The target is a bacterial B12-binding domain-containing protein, and the binder is a nanobody of 116 residues. Every binding outcome and structure here comes from computation, not from measurement.

Target sequence: MTTTERKIRVLLAKSDMDAHERGIRYIAQALREAGMEVIFIRYRIIDEVVPVALQEDVDVIGLSSYSPGLIYEMSRVKEMLQEQKVEDILLLAGGTIPGTMASRLIEMGVEGVFGAGSPVEDIMECIRTKVRKRSI

Starting nanobody: QVQLQESGGGLVQAGGSLRLSCAASGNISSIDRMGWYRQAPGKEREFVAGIIGKFTFYADSVKGRFTISRDNAKNTVYLQMNSLKPEDTAVYYCAAENFYEFEEYWGQGTQVTVSS

Here is the predicted structure of the unmutated complex.
Amino acid sequence: MTTTERKIRVLLAKSDMDAHERGIRYIAQALREAGMEVIFIRYRIIDEVVPVALQEDVDVIGLSSYSPGLIYEMSRVKEMLQEQKVEDILLLAGGTIPGTMASRLIEMGVEGVFGAGSPVEDIMECIRTKVRKRSI
Amino acid sequence: QVQLQESGGGLVQAGGSLRLSCAASGNISSIDRMGWYRQAPGKEREFVAGIIGKFTFYADSVKGRFTISRDNAKNTVYLQMNSLKPEDTAVYYCAAENFYEFEEYWGQGTQVTVSS
């Protein structure tokens, strides 16, 4: 690795309507201990996520949302990234995710789907191996 | 620490306007997002408007009537509320958030009452 390697920057975004926060905070802390820079938001409306990701120049968006809305919210994120012509941000989803929803997320281009109890090490490995980077 | 001070609340007739202000002090360089929430009696606190850098966001119930803005020289965020309705009656809270340290800061709230 180069001596000038930039830290991986991760945005973890959770819906403000979802009361379950302990898991994502644990993940945020673990990623920081692994040497990543982590930004955490509670979004009130999904349209906040992409502007934050662009302003903070993140490499990864990890979206945790309540189950019924997650497909819509991820599709909105992808739509907004496409409008901004951004192709190099890794998309992840987490939380309690039924298998059919997980399959749909994968079809949409989400590159990691992590259910409750997923080892944080699997999330780290996914990020490290799949982050596409702006080497400039 | 960040301290937030709201002002500008009061009583106004339906169709009127108010401008709320939220002055931030303390470690203001740590603020990544500022916004407004409101809570009516017997209801849960709800998001009203937020500002992150140059981007602004609004709840559907206030779009087109409320405008959030920031004056960086005064470290103050404003909520311009136009075409007010009785259903806008609530305590309005200013909030600030640091994305990197997971910290939220809240003001004490200011009462807005819209009479019919």

The site spans strands and helices. It includes a hydrophobic stretch of the target, Val38 to Ile41, with charged residues such as Arg32, Arg42, Glu48 and Glu56 around it.

Numbering runs sequentially along each chain, with no antibody scheme. Each design edits the incumbent, the best nanobody so far. Edited residues always belong to the binder, and the residues they touch belong to the target.

Does arginine in place of Tyr100, in CDR3, help or hurt binding? The starting nanobody has no reliable pose, so the tyrosine's contacts are unknown.

Prediction: It helps, and this design becomes the incumbent. Arg100 forms a salt bridge with the target's Glu56, rests against Ile39 and makes a backbone hydrogen bond to Arg32. Its long, charged side chain probably anchors the loop, despite the like charge of the target's Arg9 nearby.

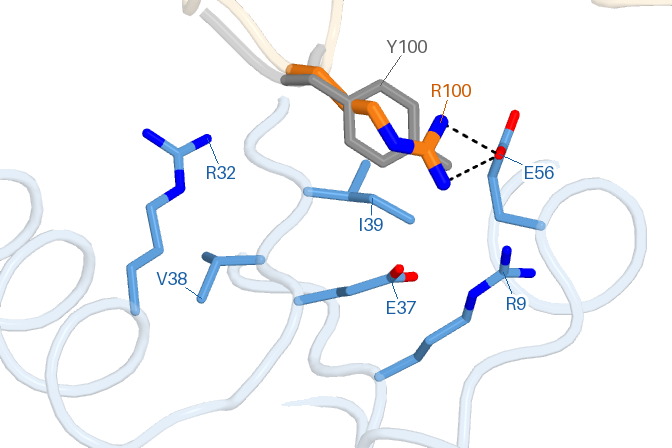
Arginine in place of Tyr100 near the target's Arg32, Ile39 and Glu56, with the old side chain gray, the new one orange and target residues blue. Each close-up shows one of several predicted models, with close polar atoms joined by dashes; the discussion ignores those that don't recur across predictions.

Are lysine in place of Phe57 and tyrosine in place of Phe102 likely to make the binder stickier? Phe57, in CDR2, lies against the target's Ile45, Asp47, Glu48 and Pro51. Phe102, in CDR3, meets Arg25, Ala28, Arg32 and Phe40.

Prediction: No, likely far less sticky. No dependable pose emerges. Both edits add polarity to packing contacts, and either could be responsible.

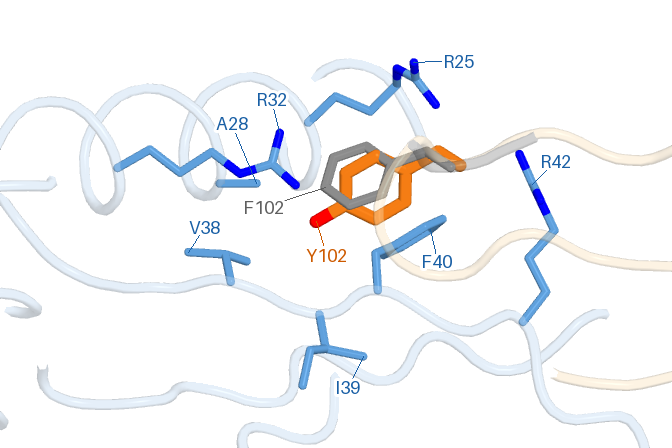
Tyrosine in place of Phe102, overlaid on the earlier pose, near the target's Arg25, Ala28 and Phe40.

Would leucine in place of Phe99, with proline in place of Arg100, outperform the incumbent? Phe99 sits on the target's Ile39, Ile41 and Val52 and shares a backbone hydrogen bond with Phe40. Arg100 pairs with Glu56.

Prediction: No, it would badly underperform, with no settled pose. Leucine offers less surface than the ring, while proline removes the charge and constrains the backbone, plausibly disturbing the pairing with the target's strand.

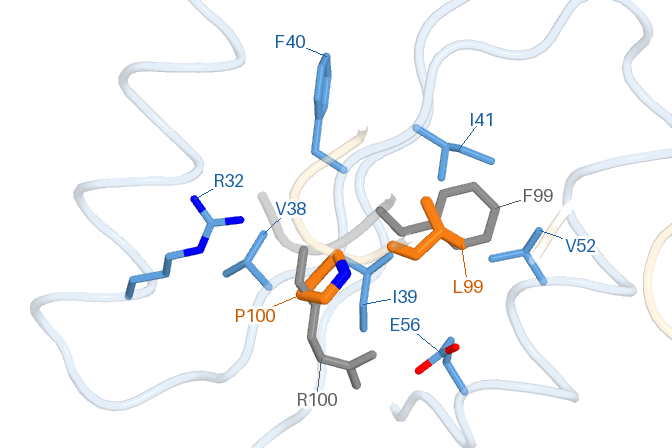
Leucine in place of Phe99 and proline in place of Arg100, near the target's Ile39, Phe40 and Glu56.

Does it help or hurt to put glutamine in place of Glu97, leucine in place of Arg100, tyrosine in place of Phe102 and aspartate in place of Glu104? Both glutamates form salt bridges with the target's Arg42, and Glu104 also with Arg44. Arg100 reaches Glu56, and Phe102 touches Phe40.

Prediction: It hurts greatly, and the pose becomes uncertain. Removing two charges and shortening a third may undo several salt bridges at once.

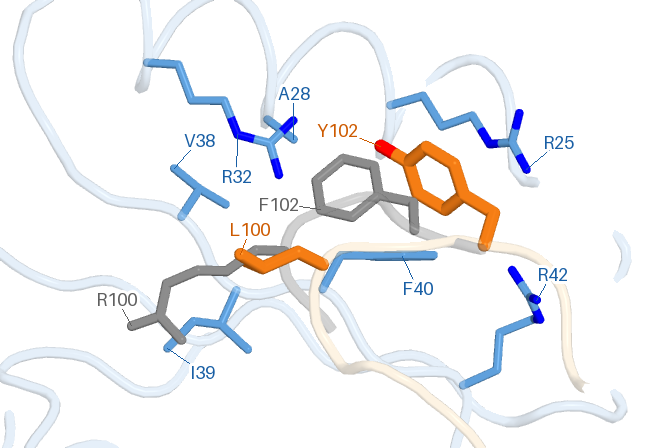
Tyrosine in place of Phe102 and leucine in place of Arg100, near the target's Arg32, Ile39 and Phe40.

Are phenylalanine in place of Ile52 and tyrosine in place of Phe55 likely to make the binder stickier? In CDR2, Ile52 touches the target's Glu48 and Val52, and Phe55 touches Pro51.

Prediction: Yes, likely stickier, and both edits carry forward. Phe52 spreads across the target's Pro51, Val52 and Gln55, while Tyr55 stays on Pro51. Broader coverage of this helix may explain the gain, which comes even though the binder's Glu97 loses its salt bridge.

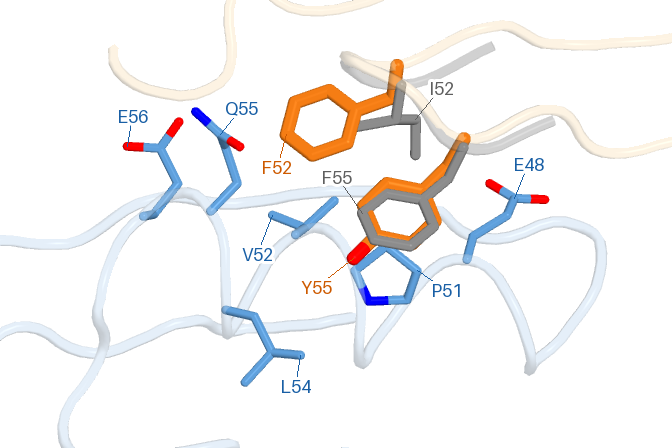
Phenylalanine in place of Ile52 and tyrosine in place of Phe55, near the target's Pro51, Val52 and Gln55.

Would leucine in place of Phe57, with arginine in place of Phe99, outperform the incumbent? Phe57 covers the target's Asp47, Glu48 and Pro51, and Phe99 covers Ile39, Ile41 and Val52.

Prediction: No, it would fall far short, and its placement is unresolved. A charge probably suits that greasy patch poorly, though losing the ring at 57 may matter too.

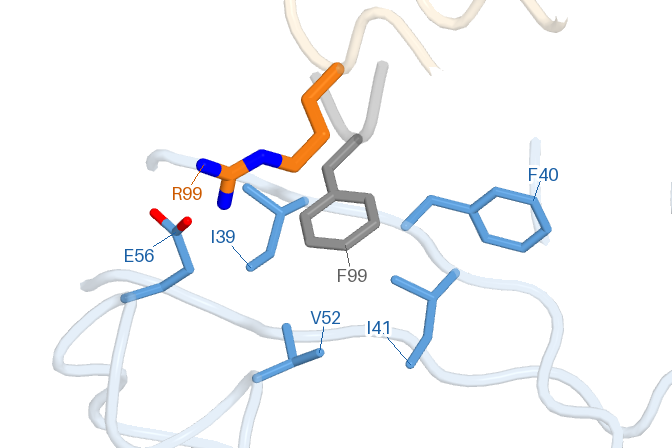
Arginine in place of Phe99, overlaid on the earlier pose, near the target's Ile39, Ile41 and Val52.

Do lysine in place of Arg100 and isoleucine in place of Phe102 help or hurt? Arg100 contacts the target's Arg32, Ile39 and Glu56. Phe102 lies against Arg25, Ala28 and Phe40, with a backbone hydrogen bond to Arg25.

Prediction: They hurt greatly. Lys100 keeps the bond to Arg32 but loses Ile39 and the Glu56 salt bridge. Ile102 loses Ala28 and the hydrogen bond. Similar chemistry apparently cannot replace reach and shape.

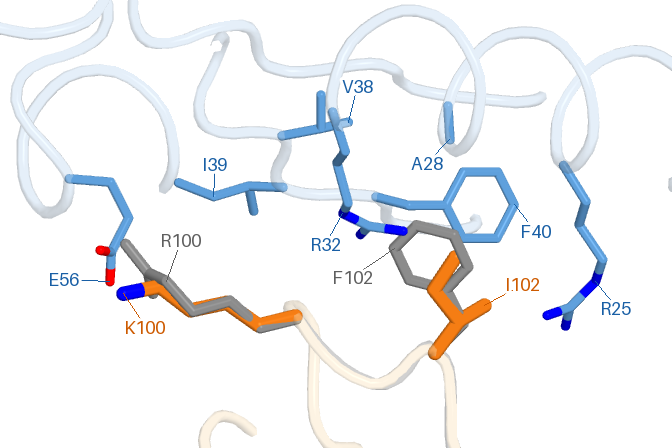
Isoleucine in place of Phe102 and lysine in place of Arg100, near the target's Arg25, Phe40 and Glu56.

Are alanine in place of Phe52 and leucine in place of Glu104 likely to make the binder stickier? Phe52 rests on the target's Pro51, Val52 and Gln55, and Glu104 pairs with Arg42.

Prediction: No, likely much less sticky. The model cannot place this binder reliably, perhaps because it gives up both a broad contact and a charge pair.

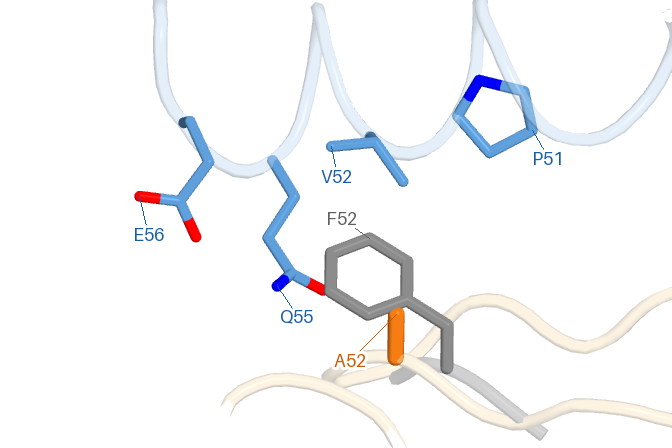
Alanine in place of Phe52, near the target's Pro51, Val52 and Gln55.

Would asparagine in place of Phe57, with tyrosine in place of Glu104, outperform the incumbent? The ring covers the target's Asp47, Glu48 and Pro51, and the glutamate pairs with Arg42.

Prediction: No, it would trail by a wide margin. Asn57 only grazes Asp47 and Glu48, and Tyr104 leans on Arg42 without a salt bridge. Both losses probably contribute.

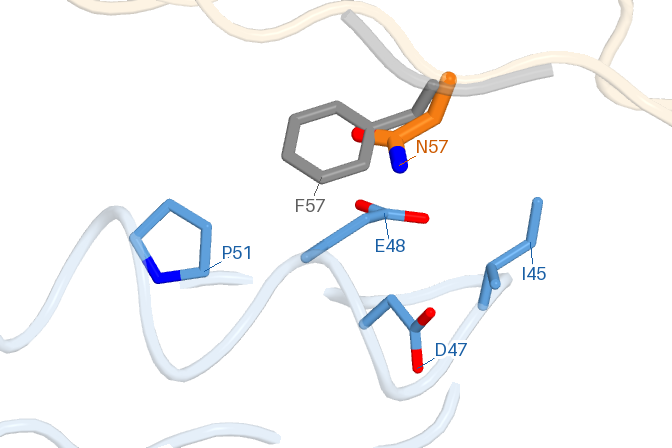
Asparagine in place of Phe57, near the target's Asp47, Glu48 and Pro51.

Does it help or hurt to put tyrosine in place of each of Arg33, Phe52 and Glu104, and lysine in place of Arg100? Arg33, in CDR1, pairs with the target's Glu48 and bonds to the backbone of Arg42. Glu104 pairs with Arg42, Arg100 with Glu56, and Phe52 covers Pro51, Val52 and Gln55.

Prediction: It hurts. Tyr33 and Tyr52 form hydrogen bonds to Glu48 and Glu56 respectively, but these seem not to repay the salt bridges lost at 33, 100 and 104. The binder's Tyr37 also loses its hydrogen bond to Arg44.

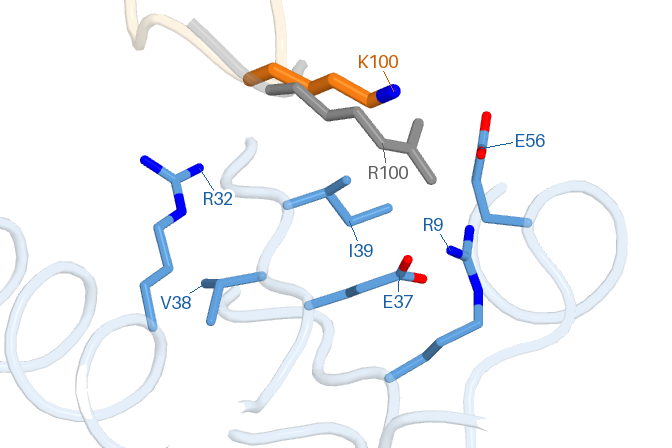
Lysine in place of Arg100, near the target's Arg32, Ile39 and Glu56.

Is the binder likely to be stickier with asparagine in place of Asp32, threonine in place of Tyr58, and leucine in place of both Phe52 and Phe102? Asp32 sits near the like-charged Glu56 of the target, and Tyr58 brushes Ile45. Phe52 covers Pro51, Val52 and Gln55, and Phe102 covers Arg25, Ala28 and Phe40.

Prediction: No, likely far less sticky, with no trustworthy pose. Shrinking two packing residues may outweigh any relief from charge repulsion.

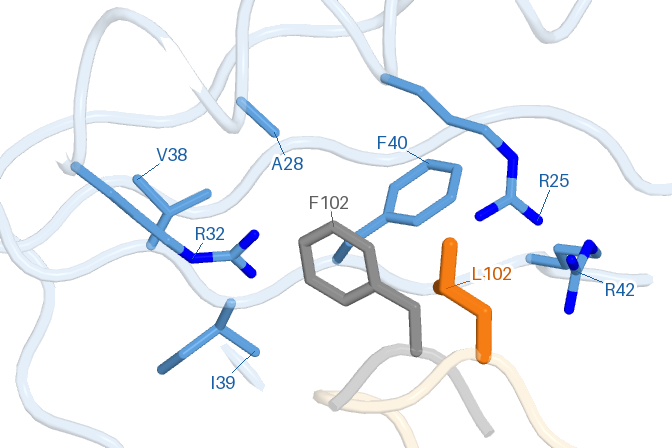
Leucine in place of Phe102, near the target's Arg25, Ala28 and Phe40.

Would methionine in place of Phe102, with serine in place of Glu103, outperform the incumbent? Phe102 touches the target's Arg25, Ala28 and Phe40, while Glu103 has no lasting contact.

Prediction: Yes, it would, and it becomes the incumbent. Met102 preserves those contacts and the backbone bond to Arg25, and Ser103 stays clear of the target. A flexible, unbranched side chain seems to fit at 102, but the contacts do not explain the gain.

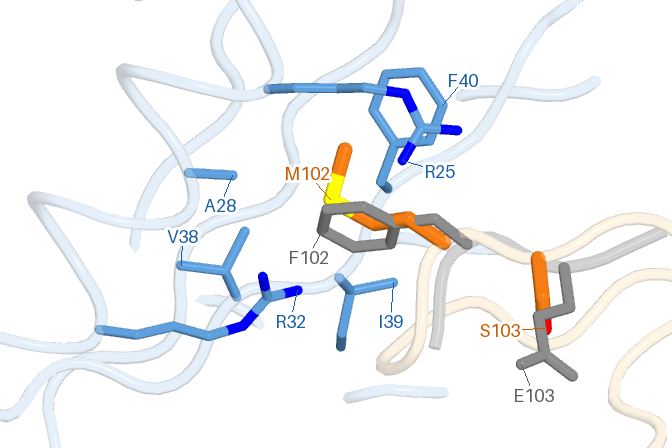
Methionine in place of Phe102 and serine in place of Glu103, near the target's Arg25, Ala28 and Phe40.

Does it help or hurt to put arginine in place of Lys54, threonine in place of Tyr58, aspartate in place of Glu97 and leucine in place of Glu101? Tyr58 skims the target's Ile45 and Glu97 skims Arg42. The other two touch nothing consistently.

Prediction: It helps, and all four edits carry forward. Only Thr58 reaches the target, still lightly, while the binder's Arg33 gains contact with Arg44. The benefit may be indirect and cannot be assigned to one edit.

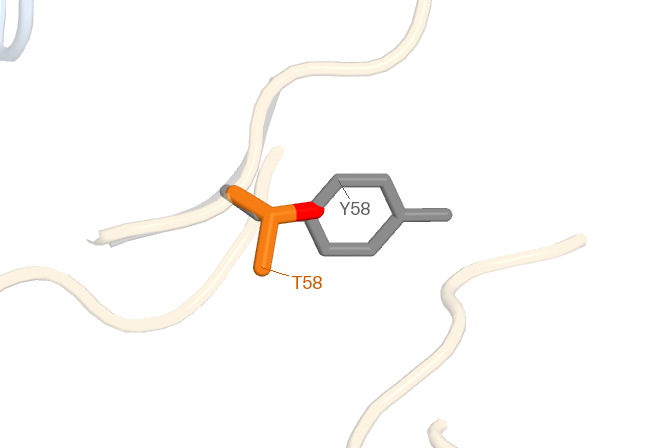
Threonine in place of Tyr58, with no target residue close enough to be drawn.

Is the binder likely to be stickier with lysine in place of Arg33, phenylalanine in place of Tyr55, and valine in place of both Thr58 and Phe99? Arg33 engages the target's Arg42, Arg44 and Glu48. Tyr55 touches Pro51, Thr58 brushes Ile45, and Phe99 covers Ile39, Ile41 and Val52.

Prediction: No, likely much less sticky, and no clear pose remains. Valine may be too small for the patch, and lysine may not reproduce arginine's several contacts.

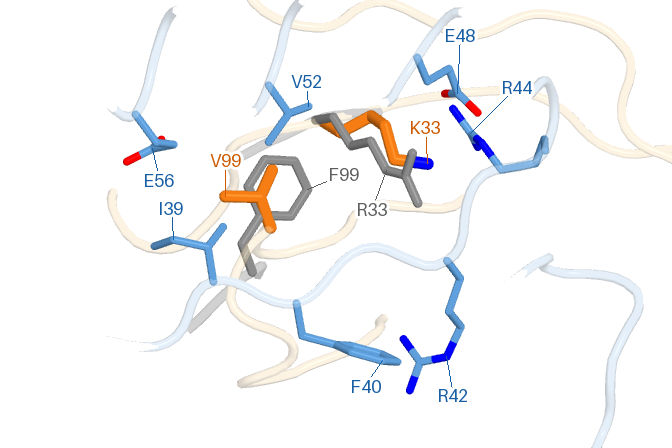
Valine in place of Phe99 and lysine in place of Arg33, overlaid on the earlier pose, near the target's Ile39, Arg42 and Glu48.

Would lysine in place of Arg33, aspartate in place of Thr58, histidine in place of Phe99 and phenylalanine in place of Arg100 outperform the incumbent? The arginines pair with the target's Glu48 and Glu56, Thr58 grazes Ile45, and Phe99 sits on the hydrophobic patch.

Prediction: No, it would do far worse, without a convincing pose. Three well-connected residues change together, and histidine is probably too polar for the patch.

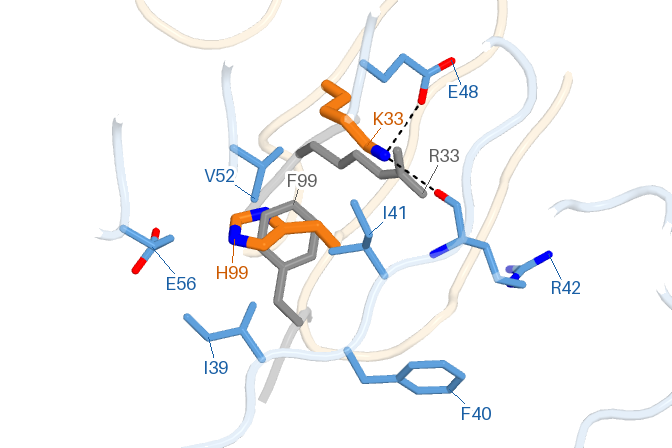
Histidine in place of Phe99 and lysine in place of Arg33, near the target's Ile39, Ile41 and Glu48.

Does it help or hurt to put threonine in place of Gly50, isoleucine in place of Thr58, methionine in place of Phe99 and glutamine in place of Glu104? Gly50 and Thr58 brush the target's Arg44 and Ile45 respectively. Phe99 covers Ile39, Ile41 and Val52, and Glu104 pairs with Arg42.

Prediction: It hurts greatly. Met99 keeps the ring's contacts and also presses on Phe40, but Gln104 only skims Arg42 and Arg44. Thr50 grazes Glu48, Ile58 has no stable contact, and the binder's Arg33 no longer rests on Arg44. The missing salt bridge is one plausible cause.

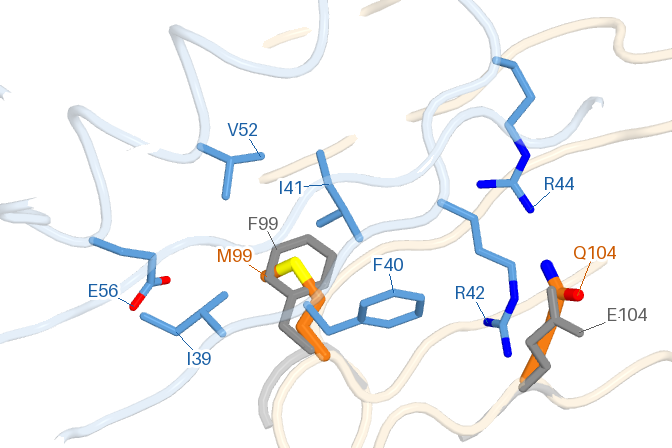
Methionine in place of Phe99 and glutamine in place of Glu104, near the target's Ile39, Phe40 and Arg42.

Is the binder likely to be stickier with serine in place of Phe52, histidine in place of Phe57, isoleucine in place of Phe99 and glutamine in place of Met102? Phe52 touches the target's Val52 and Gln55, and Phe57 touches Asp47, Glu48 and Pro51. Phe99 covers Ile39, Ile41 and Val52, and Met102 covers Arg25, Ala28 and Phe40.

Prediction: No, likely far less sticky, with no reliable placement. Four hydrophobic contacts become smaller or more polar, probably leaving too little to hold the pose.

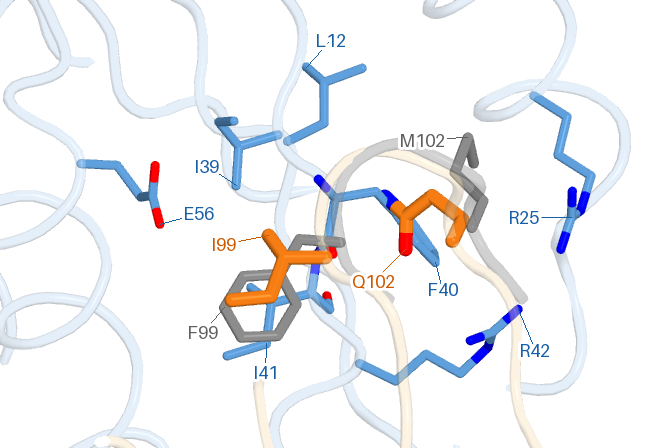
Isoleucine in place of Phe99 and glutamine in place of Met102, overlaid on the earlier pose, near the target's Arg25, Ile39 and Phe40.

The best design overall is the incumbent, carrying Phe52, Arg54, Tyr55, Thr58, Asp97, Arg100, Leu101, Met102 and Ser103. It is predicted to bind far better than the start, through a confidently modelled interface.

Final nanobody: QVQLQESGGGLVQAGGSLRLSCAASGNISSIDRMGWYRQAPGKEREFVAGIFGRYTFTADSVKGRFTISRDNAKNTVYLQMNSLKPEDTAVYYCAADNFRLMSEYWGQGTQVTVSS

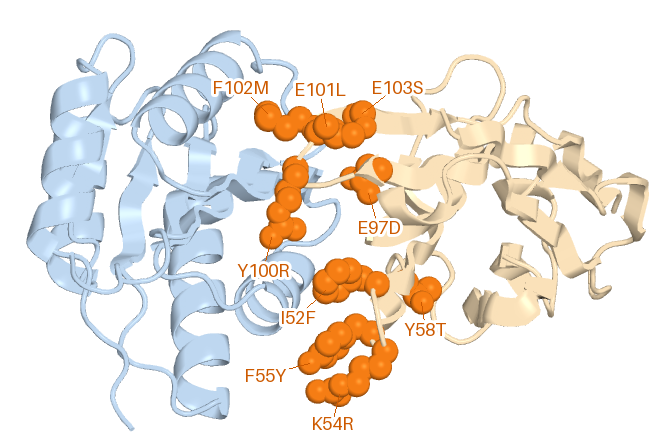
The final complex, with the target pale blue, the binder pale orange and side chains that differ from the start as orange spheres.

The predictions favor hydrophobic packing bordered by salt bridges. In CDR3, they favor phenylalanine at 99, over the target's Ile39, Ile41 and Val52, and methionine at 102, against Arg25, Ala28 and Phe40. In CDR2, aromatic rings at 52, 55 and 57 cover the helix around the target's Pro51. The binder's framework residues Tyr37 and Phe47 add contacts with the target's Arg44.

The favored charges are arginine at 100 for the target's Glu56, arginine at 33 for Glu48, and glutamate at 104 for Arg42. Positions with little contact, namely 54, 58, 97, 101 and 103, leave room for change. The predictions argue against shrinking the rings at 52, 57 and 99, making the packing positions polar, swapping either arginine for lysine, or removing the charge at 104. Only the gain from Arg100 was isolated, so the other preferences are inferences from edits made together.